The target was a bacterial GIY-YIG domain-containing protein.

Target sequence: MKLMKIFYVYILASKKDGFLYTGLTSDLPKRIWEHKEGVAEGHTKSYSIKRLVYYEIHDTFEQAEIREKRIKRWRREWKDRLVEERNPEWNDLYSEICK

Starting antibody Fv, with heavy (H:) and light (L:) chains each numbered sequentially: VH: EVQLVESGGGLVQPGGSLRLSCAASGFDFSDFWMNWVRQAPGKGLEWVGEILDESNDYTTHYAESVKGRFTISRDDSKNSLYLQMNSLKTEDTAVYYCARDSRPSLSENDDDYIDDPWGQGTTVTVSS VL: DIVMTQTPLSLSVTPGQPASISCKSSQSLQAYGDNAPLNWVLQKPGQSPQRLIYEVSNRASGVPDRFSGSGSGTDFTLKISRVEAEDVGVYYCMQNDLVTTFGQGTKLEIK

This is the structural model for those sequences.
């Protein structure tokens, strides 16, 4: 039985001190695969931003969209703190979400 | 060096349509979210809406007062922002400014807010 | 929508004296940590608006240090320690969380 549709707000990094990208998706494994394979939109301007370093779950699209927009407007320092609260080593979380 | 230049304002009758343009230069336009803000004669500033970048599917958001009547679009190949205004009302009479969001969509480091460029505005008059 | 309410709406100041403008939001403004998406914008006569303060208390580039911002939650303040003739214009508080809303503006004049 399928549960309610859920939405992910996530952060990608090129490396720890590199570029960050904030995104929103209902299918996190598929979306991260698209980024890693270079088929996601905006890839022509990408600086190899492929490492999943953070994600969080929301029950509605509206909640996720509000959160995504807020995070996109944050200073880098605040984004770094958000990632480091749960992922202090900046590990790629992709294998974890595919299990 | 950063410049935003609005154009397309003019006199139009109620119920009419008008399309405003904003030409951007001096920065990588495609990396930034863009805004329209208006100011009615003798009144304060009112946000009209925004358009996000390509990585966010060019998503738009609008003030309630214009939702359903106004459409924001952009053409990154021309460094241009547009505002299509339909079903115009006398209350839409204003100077319309385009404005860039202060930070780029993608960033390796945040610099401080260096500038917050606004155009000089273009005047729209809705009158019989 | 978040309503931003400014007081006073008009302010007449002798040069060299301080000025203070209050801004209240209808809801607590949300941000990470102590910072909120609360800005102050100045529109000088005949000019386009320019941002003075972002994230409550940070001065934009080129803004003199006589301008300072403070506040939290729903209550925010812009202070000018010594008003100069070039400071005349209309000051707006502005929140830019999901949607952007402006206060009514405070017109500053020199006596």
């Amino acid at each position: 039985m399928k549960l309610m549709k859920i939405f992910y707000v996530y952060i990608l990094a090129s490396k720890k001190d590199g570029f960050l990208y904030t995104g929103l998706t209902s299918d996190l494994p598929k979306r991260i695969w698209e980024h890693k394979e270079g088929v996601a939109e905006g890839h022509t301007k990408s600086y190899s931003i492929k490492r999943l370093v953070y994600y969080e779950i929301h029950d509605t699209f509206e909640q996720a969209e509000i959160r995504e927009k807020r995070i996109k407007r944050w200073r880098r320092e605040w984004k770094d703190r958000l990632v480091e609260e749960r992922n202090p080593e900046w590990n790629d979380l992709y294998s974890e979400i595919c299990k | 060096e950063v410049q935003l230049v609005e154009s397309g304002g003019g006199l139009v009758q109620p119920g009419g349509s008008l399309r405003l343009s904003c030409a951007a230069s001096g920065f990588d336009f495609s990396d930034f979210w863009m805004n329209w803000v208006r100011q009615a004669p003798g009144k304060g500033l009112e946000w009209v809406g925004e358009i996000l970048d390509e990585s966010n599917d060019y998503t738009t958001h609008y003030a309630e007062s214009v939702k359903g009547r106004f459409t924001i679009s952009r053409d990154d190949s021309k460094n241009s922002l547009y505002l299509q205004m339909n079903s115009l009302k006398t209350e839409d009479t204003a100077v319309y400014y385009c404005a860039r969001d202060s930070r780029p969509s993608l960033s390796e480091n945040d610099d401080d807010y260096i500038d917050d460029p606004w155009g000089q505005g273009t005047t729209v008059t809705v009158s019989s | 929508d978040i309503v931003m309410t400014q007081t006073p709406l008009s302010l007449s100041v002798t040069p060299g004296q301080p000025a203070s403008i209050s801004c209240k939001s209808s809801q607590s403004l949300q941000a990470y940590g102590d910072n909120a998406p609360l800005n102050w914008v100045l529109q000088k006569p005949g000019q386009s608006p320019q941002r003075l303060i972002y994230e409550v208390s940070n001065r934009a580039s080129g803004v003199p240090d006589r301008f300072s911002g403070s506040g939290s939650g729903t209550d925010f303040t812009l202070k000018i320690s010594r008003v100069e003739a070039e400071d005349v214009g209309v000051y707006y508080c502005m929140q830019n969380d999901l949607v952007t809303t402006f206060g009514q503006g405070t017109k500053l004049e020199i006596k």

All structures and outcomes here were predicted by a model, and none was checked by experiment.

## Round 1: L:N96R

We begin with L:N96R, which scored level with the starting design, our first template. The asparagine had made a backbone hydrogen bond to target R73, which the arginine only grazed. The pose shifted, trading some heavy-chain contacts for others, and the template stayed.

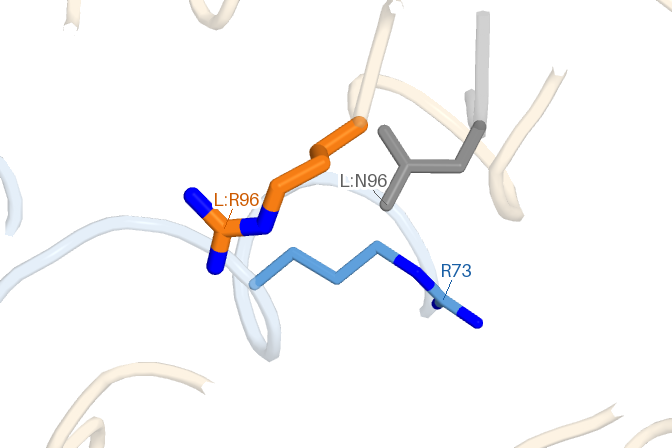
L:N96R beside target R73, with the old side chain gray, the new one orange and the target blue. Throughout, dashed lines are the polar contacts of just the one model drawn; the text counts only contacts that most of the models share.

## Round 2: L:Y32F

L:Y32F was computed to be neutral and was not kept. Phenylalanine lost the hydrogen bond to target E85 and packing on W78, but held W74 and R81 and added L82. The hydroxyl thus seemed dispensable.

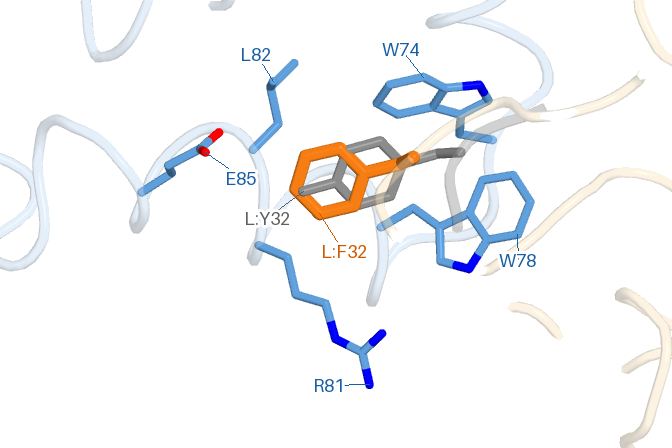
L:Y32F with target W74, W78, R81, L82 and E85.

## Round 3: H:S55L

H:S55L scored above the template and replaced it. In CDR-H2, serine had rested on target Y21 alone; leucine also reached H43, T44, Y47 and I49. The pose shifted, and neighboring H:E54 gained hydrogen bonds to target H43 and Y47. The larger side chain probably filled a mostly hydrophobic patch.

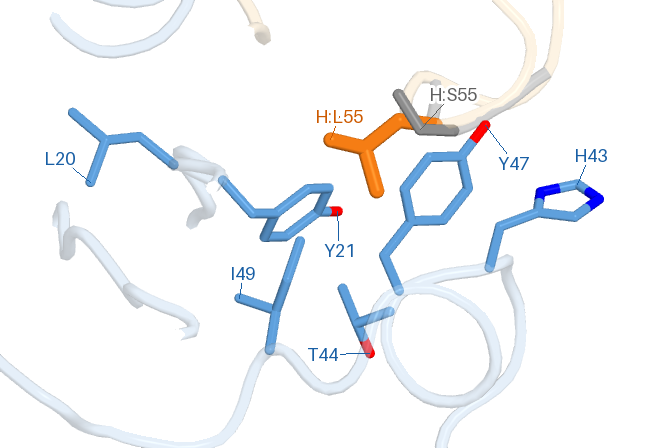
H:S55L with target Y21, H43, T44, Y47 and I49, the old binder overlaid on the new pose.

## Round 4: H:P104S and H:L106S

Together, H:P104S and H:L106S tied with the template, which stayed. In CDR-H3, H:S104 gave up proline's packing on target K72 and R73 and its backbone hydrogen bond to K79, while H:S106 still lay against target F19. The contacts left unclear why those losses were tolerated.

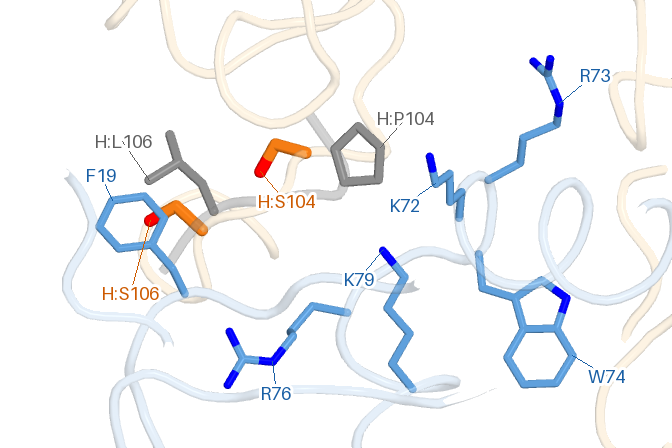
H:P104S and H:L106S with target F19, K72, R73 and K79.

## Round 5: H:D57L and H:L106W

The pair H:D57L and H:L106W was computed to be unfavorable. Tryptophan simply took over leucine's contact with target F19. Replacing the aspartate removed a hydrogen bond to target H43, and H:E54 and H:L55 both let go of target Y47. A disturbed CDR-H2 was a plausible cause, though neither mutation was tested alone.

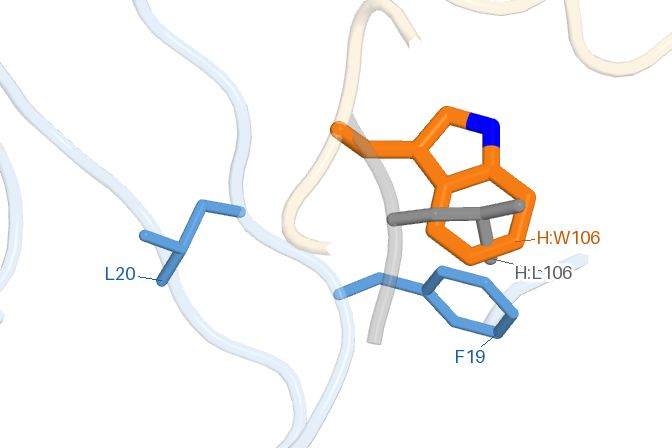
H:L106W with target F19 and L20.

## Round 6: H:E50Q and L:L98Q

With H:E50Q and L:L98Q, the design scored far below the template. The glutamate had formed a salt bridge with target R73, and the leucine had covered I66, K69 and R70. The variant could not be placed reliably, so lost charge and packing remained only possible explanations.

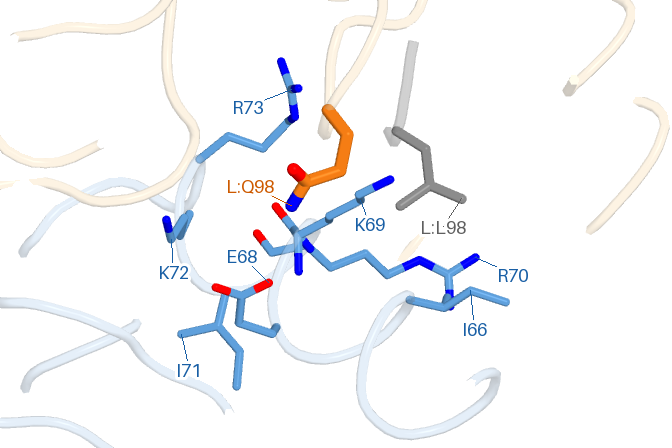
L:L98Q, overlaid on the earlier pose, with target I66, K69, R70 and R73.

## Round 7: L:E55Y

Next came L:E55Y, computed to be neutral and left behind. This CDR-L2 position lost its salt bridge to target R75 but still packed there and added W78. Aromatic contact may have offset the missing charge.

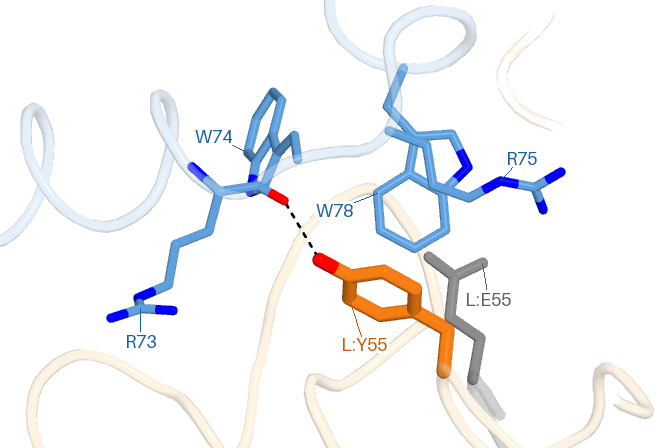
L:E55Y with target R75 and W78.

## Round 8: H:N56D, L:Q30L and L:N96S

The combination of H:N56D, L:Q30L and L:N96S was computed to be favorable and became the template. Aspartate turned a hydrogen bond with target K72 into a salt bridge. Leucine settled against target R70, where glutamine had made no lasting contact, and serine, like asparagine, only brushed R73. Charge pairing and packing could both have helped, but their shares were inseparable.

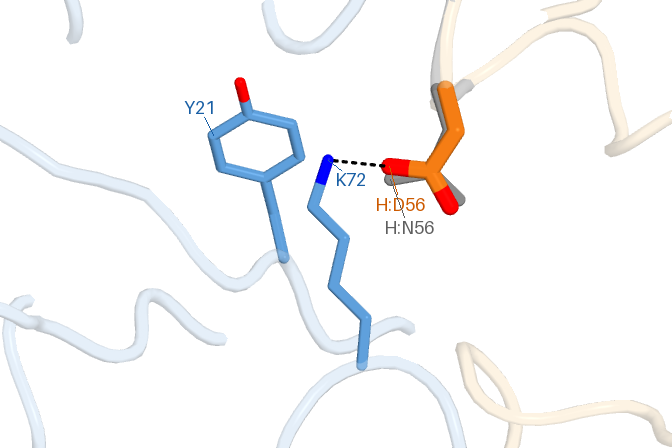
H:N56D with target Y21 and K72.

## Round 9: L:Y32D and L:L98D

L:Y32D with L:L98D scored far below the template. L:D32 kept target W78 but lost W74, while L:D98 lost packing on target K69 and R70 and the backbone hydrogen bond to R73. Even beside basic residues, carboxylates apparently made poor substitutes for nonpolar bulk; remember that lysine and arginine have long hydrocarbon stems.

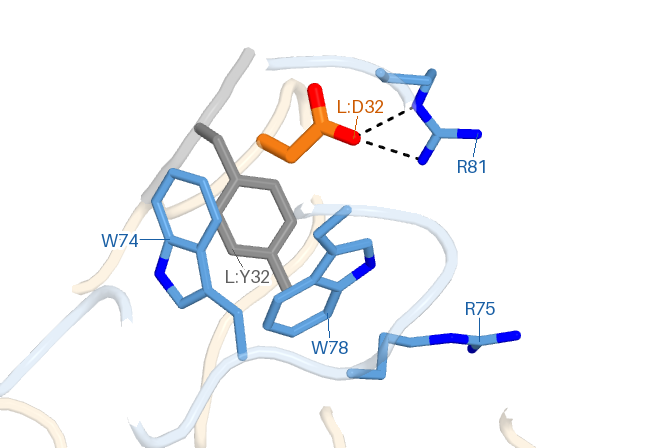
L:Y32D with target W74, R75, W78 and R81.

## Round 10: L:Y32G and L:D97G

Two glycines, L:Y32G and L:D97G, were computed to be unfavorable. The ring's packing on target W74 and W78 disappeared, as did the aspartate's salt bridge to R70, and the antibody adopted a different pose. Either missing side chain, or looser loops, could have been responsible.

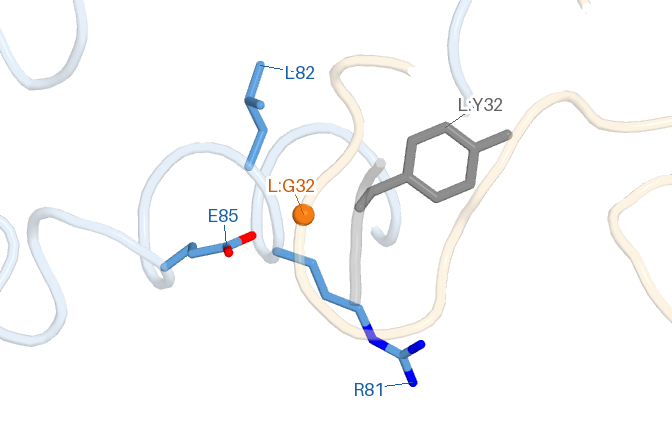
L:Y32G with target R81, L82 and E85, the old binder overlaid on the new pose.

## Round 11: L:P37L

L:P37L scored above the template and was carried forward. Proline in CDR-L1 had made no consistent contact, whereas leucine reached target R73 and W78. That new packing seemingly outweighed the loss of the salt bridge between L:D97 and target R70.

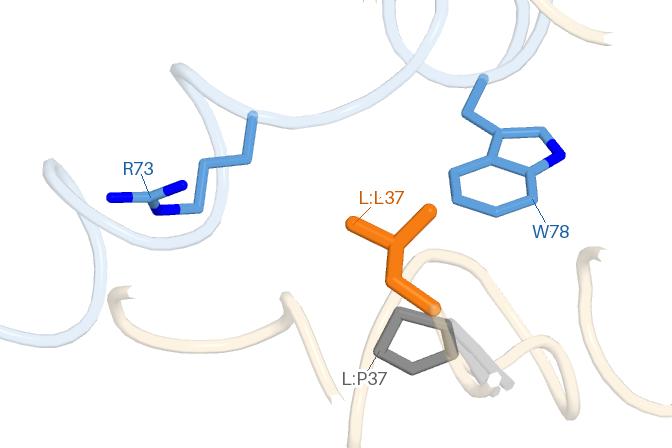
L:P37L with target R73 and W78.

## Round 12: H:E108R

The charge reversal H:E108R scored about even with the template and was dropped. Glutamate had only skimmed target R76, and arginine found no stable partner, suggesting a peripheral position.

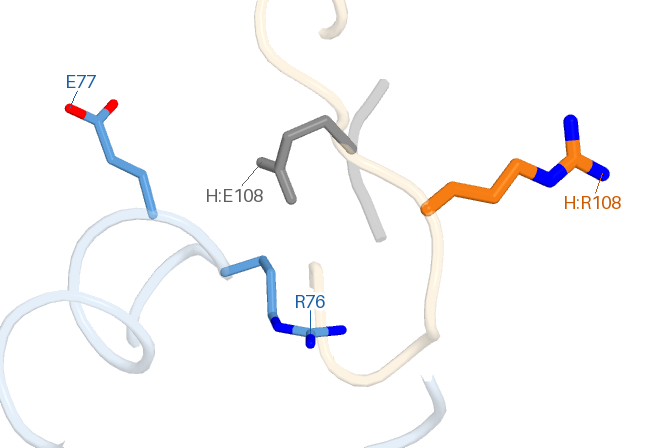
H:E108R with target R76 and E77.

## Round 13: L:A31G and L:E55D

L:A31G plus L:E55D was computed to be favorable, giving a new template. Glycine largely withdrew from target W74 and W78, while aspartate preserved the salt bridge to R75 and packing on R75 and W78. Nearby, L:L30 gained a backbone hydrogen bond to target W74, and L:L37 reached target R75. Perhaps the two shorter residues let their neighbors settle closer.

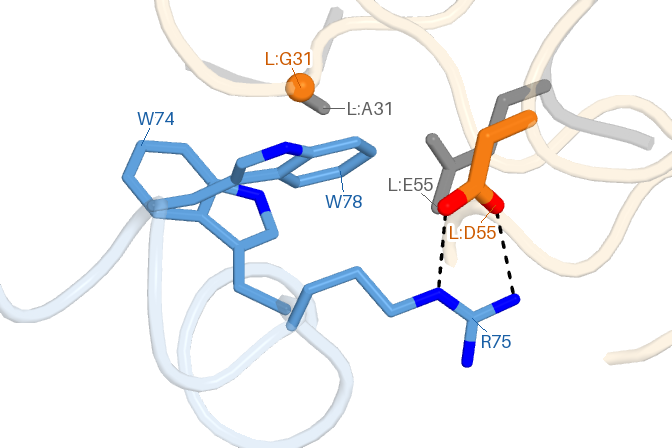
L:E55D and L:A31G with target W74, R75 and W78.

## Round 14: L:A60D

L:A60D was computed to be neutral, leaving the template unchanged. Neither residue engaged the target from this part of CDR-L2.

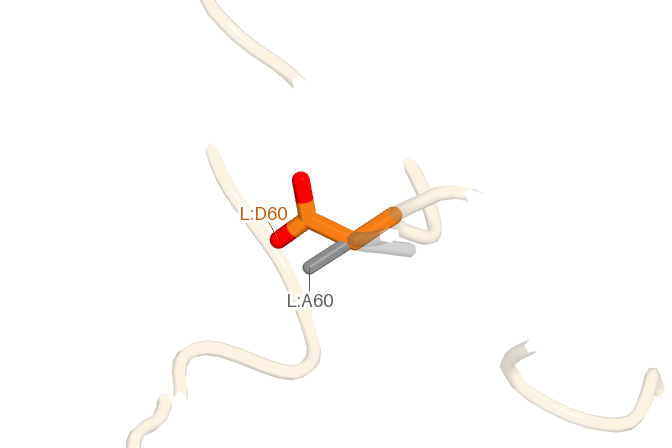
L:A60D, with no target residue near enough to draw.

## Round 15: H:E50Y

On its own, H:E50Y scored below the template. Tyrosine replaced the salt bridge to target R73 with packing, and L:L98 lost its backbone hydrogen bond there. H:D101 and L:S96 picked up polar contacts with that arginine, but these apparently could not replace a well-placed glutamate.

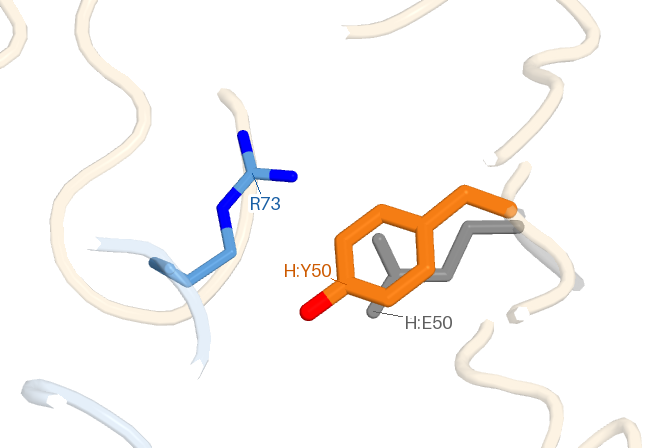
H:E50Y with target R73.

## Round 16: H:L55N, H:D57Q and L:D55W

The trio H:L55N, H:D57Q and L:D55W was computed to be strongly unfavorable. In a shifted pose, asparagine held target Y21 but lost T44, Y47 and I49, while glutamine remained marginal. Tryptophan gave up target W78 and the salt bridge to R75. Since tyrosine had been tolerated there, that bridge alone seemed an unlikely explanation.

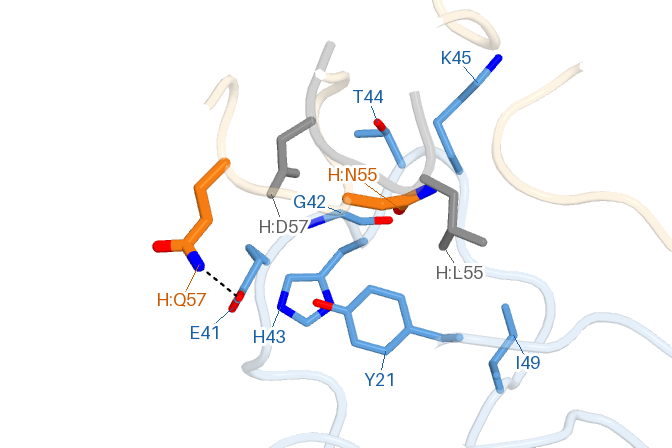
H:L55N and H:D57Q with target Y21, E41, G42, T44 and I49.

## Round 17: H:L55S, H:D57Q and L:S96D

H:L55S, H:D57Q and L:S96D together scored below the template. The pose shifted, serine exchanged leucine's broad patch for target H43, and glutamine hardly reached Y21. Aspartate gained a salt bridge to target R73, which presumably fell short of repaying the lost packing.

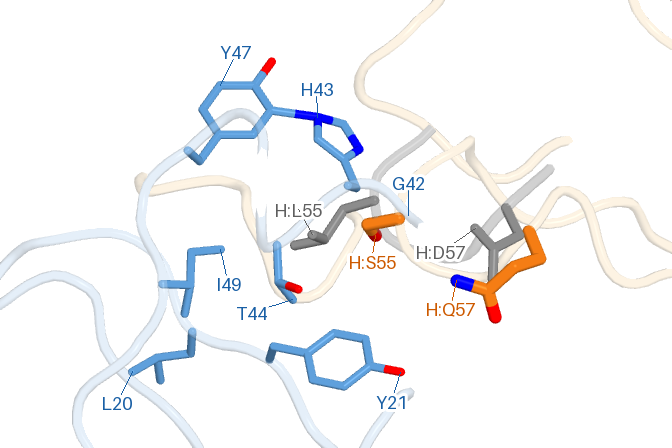
H:L55S and H:D57Q with target Y21, H43, Y47 and I49, the old binder overlaid on the new pose.

## The design and its lessons

The best design came from round 13 and scored far above the start, with a confidently predicted interface. It carried H:S55L, H:N56D, L:Q30L, L:A31G, L:P37L, L:E55D and L:N96S.

Final sequence: VH: EVQLVESGGGLVQPGGSLRLSCAASGFDFSDFWMNWVRQAPGKGLEWVGEILDELDDYTTHYAESVKGRFTISRDDSKNSLYLQMNSLKTEDTAVYYCARDSRPSLSENDDDYIDDPWGQGTTVTVSS VL: DIVMTQTPLSLSVTPGQPASISCKSSQSLLGYGDNALLNWVLQKPGQSPQRLIYDVSNRASGVPDRFSGSGSGTDFTLKISRVEAEDVGVYYCMQSDLVTTFGQGTKLEIK

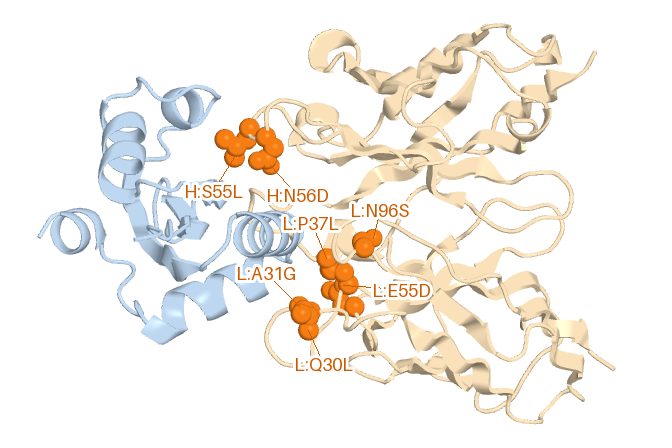
The final complex, with the target pale blue, the binder pale orange and the mutated side chains as orange spheres.

So what did this target want? The predictions most clearly favored leucine at H:55, against target Y21, T44, Y47 and I49, and at L:37, against target R73, R75 and W78; each helped as a single mutation. They also favored an acid at H:50, facing target R73.

With less certainty, because mutations came together, they favored an aromatic ring at L:32 near target W74, leucines at L:30 and L:98 along target R70, and an acid at H:56 opposite target K72. Aspartates at L:55 and L:97 paired with target R75 and R70, though neither bridge appeared essential.

The predictions disfavored combinations that put small or polar residues at H:55, L:32 or L:98. On this basic surface, added acids were best placed where they cost no hydrophobic packing.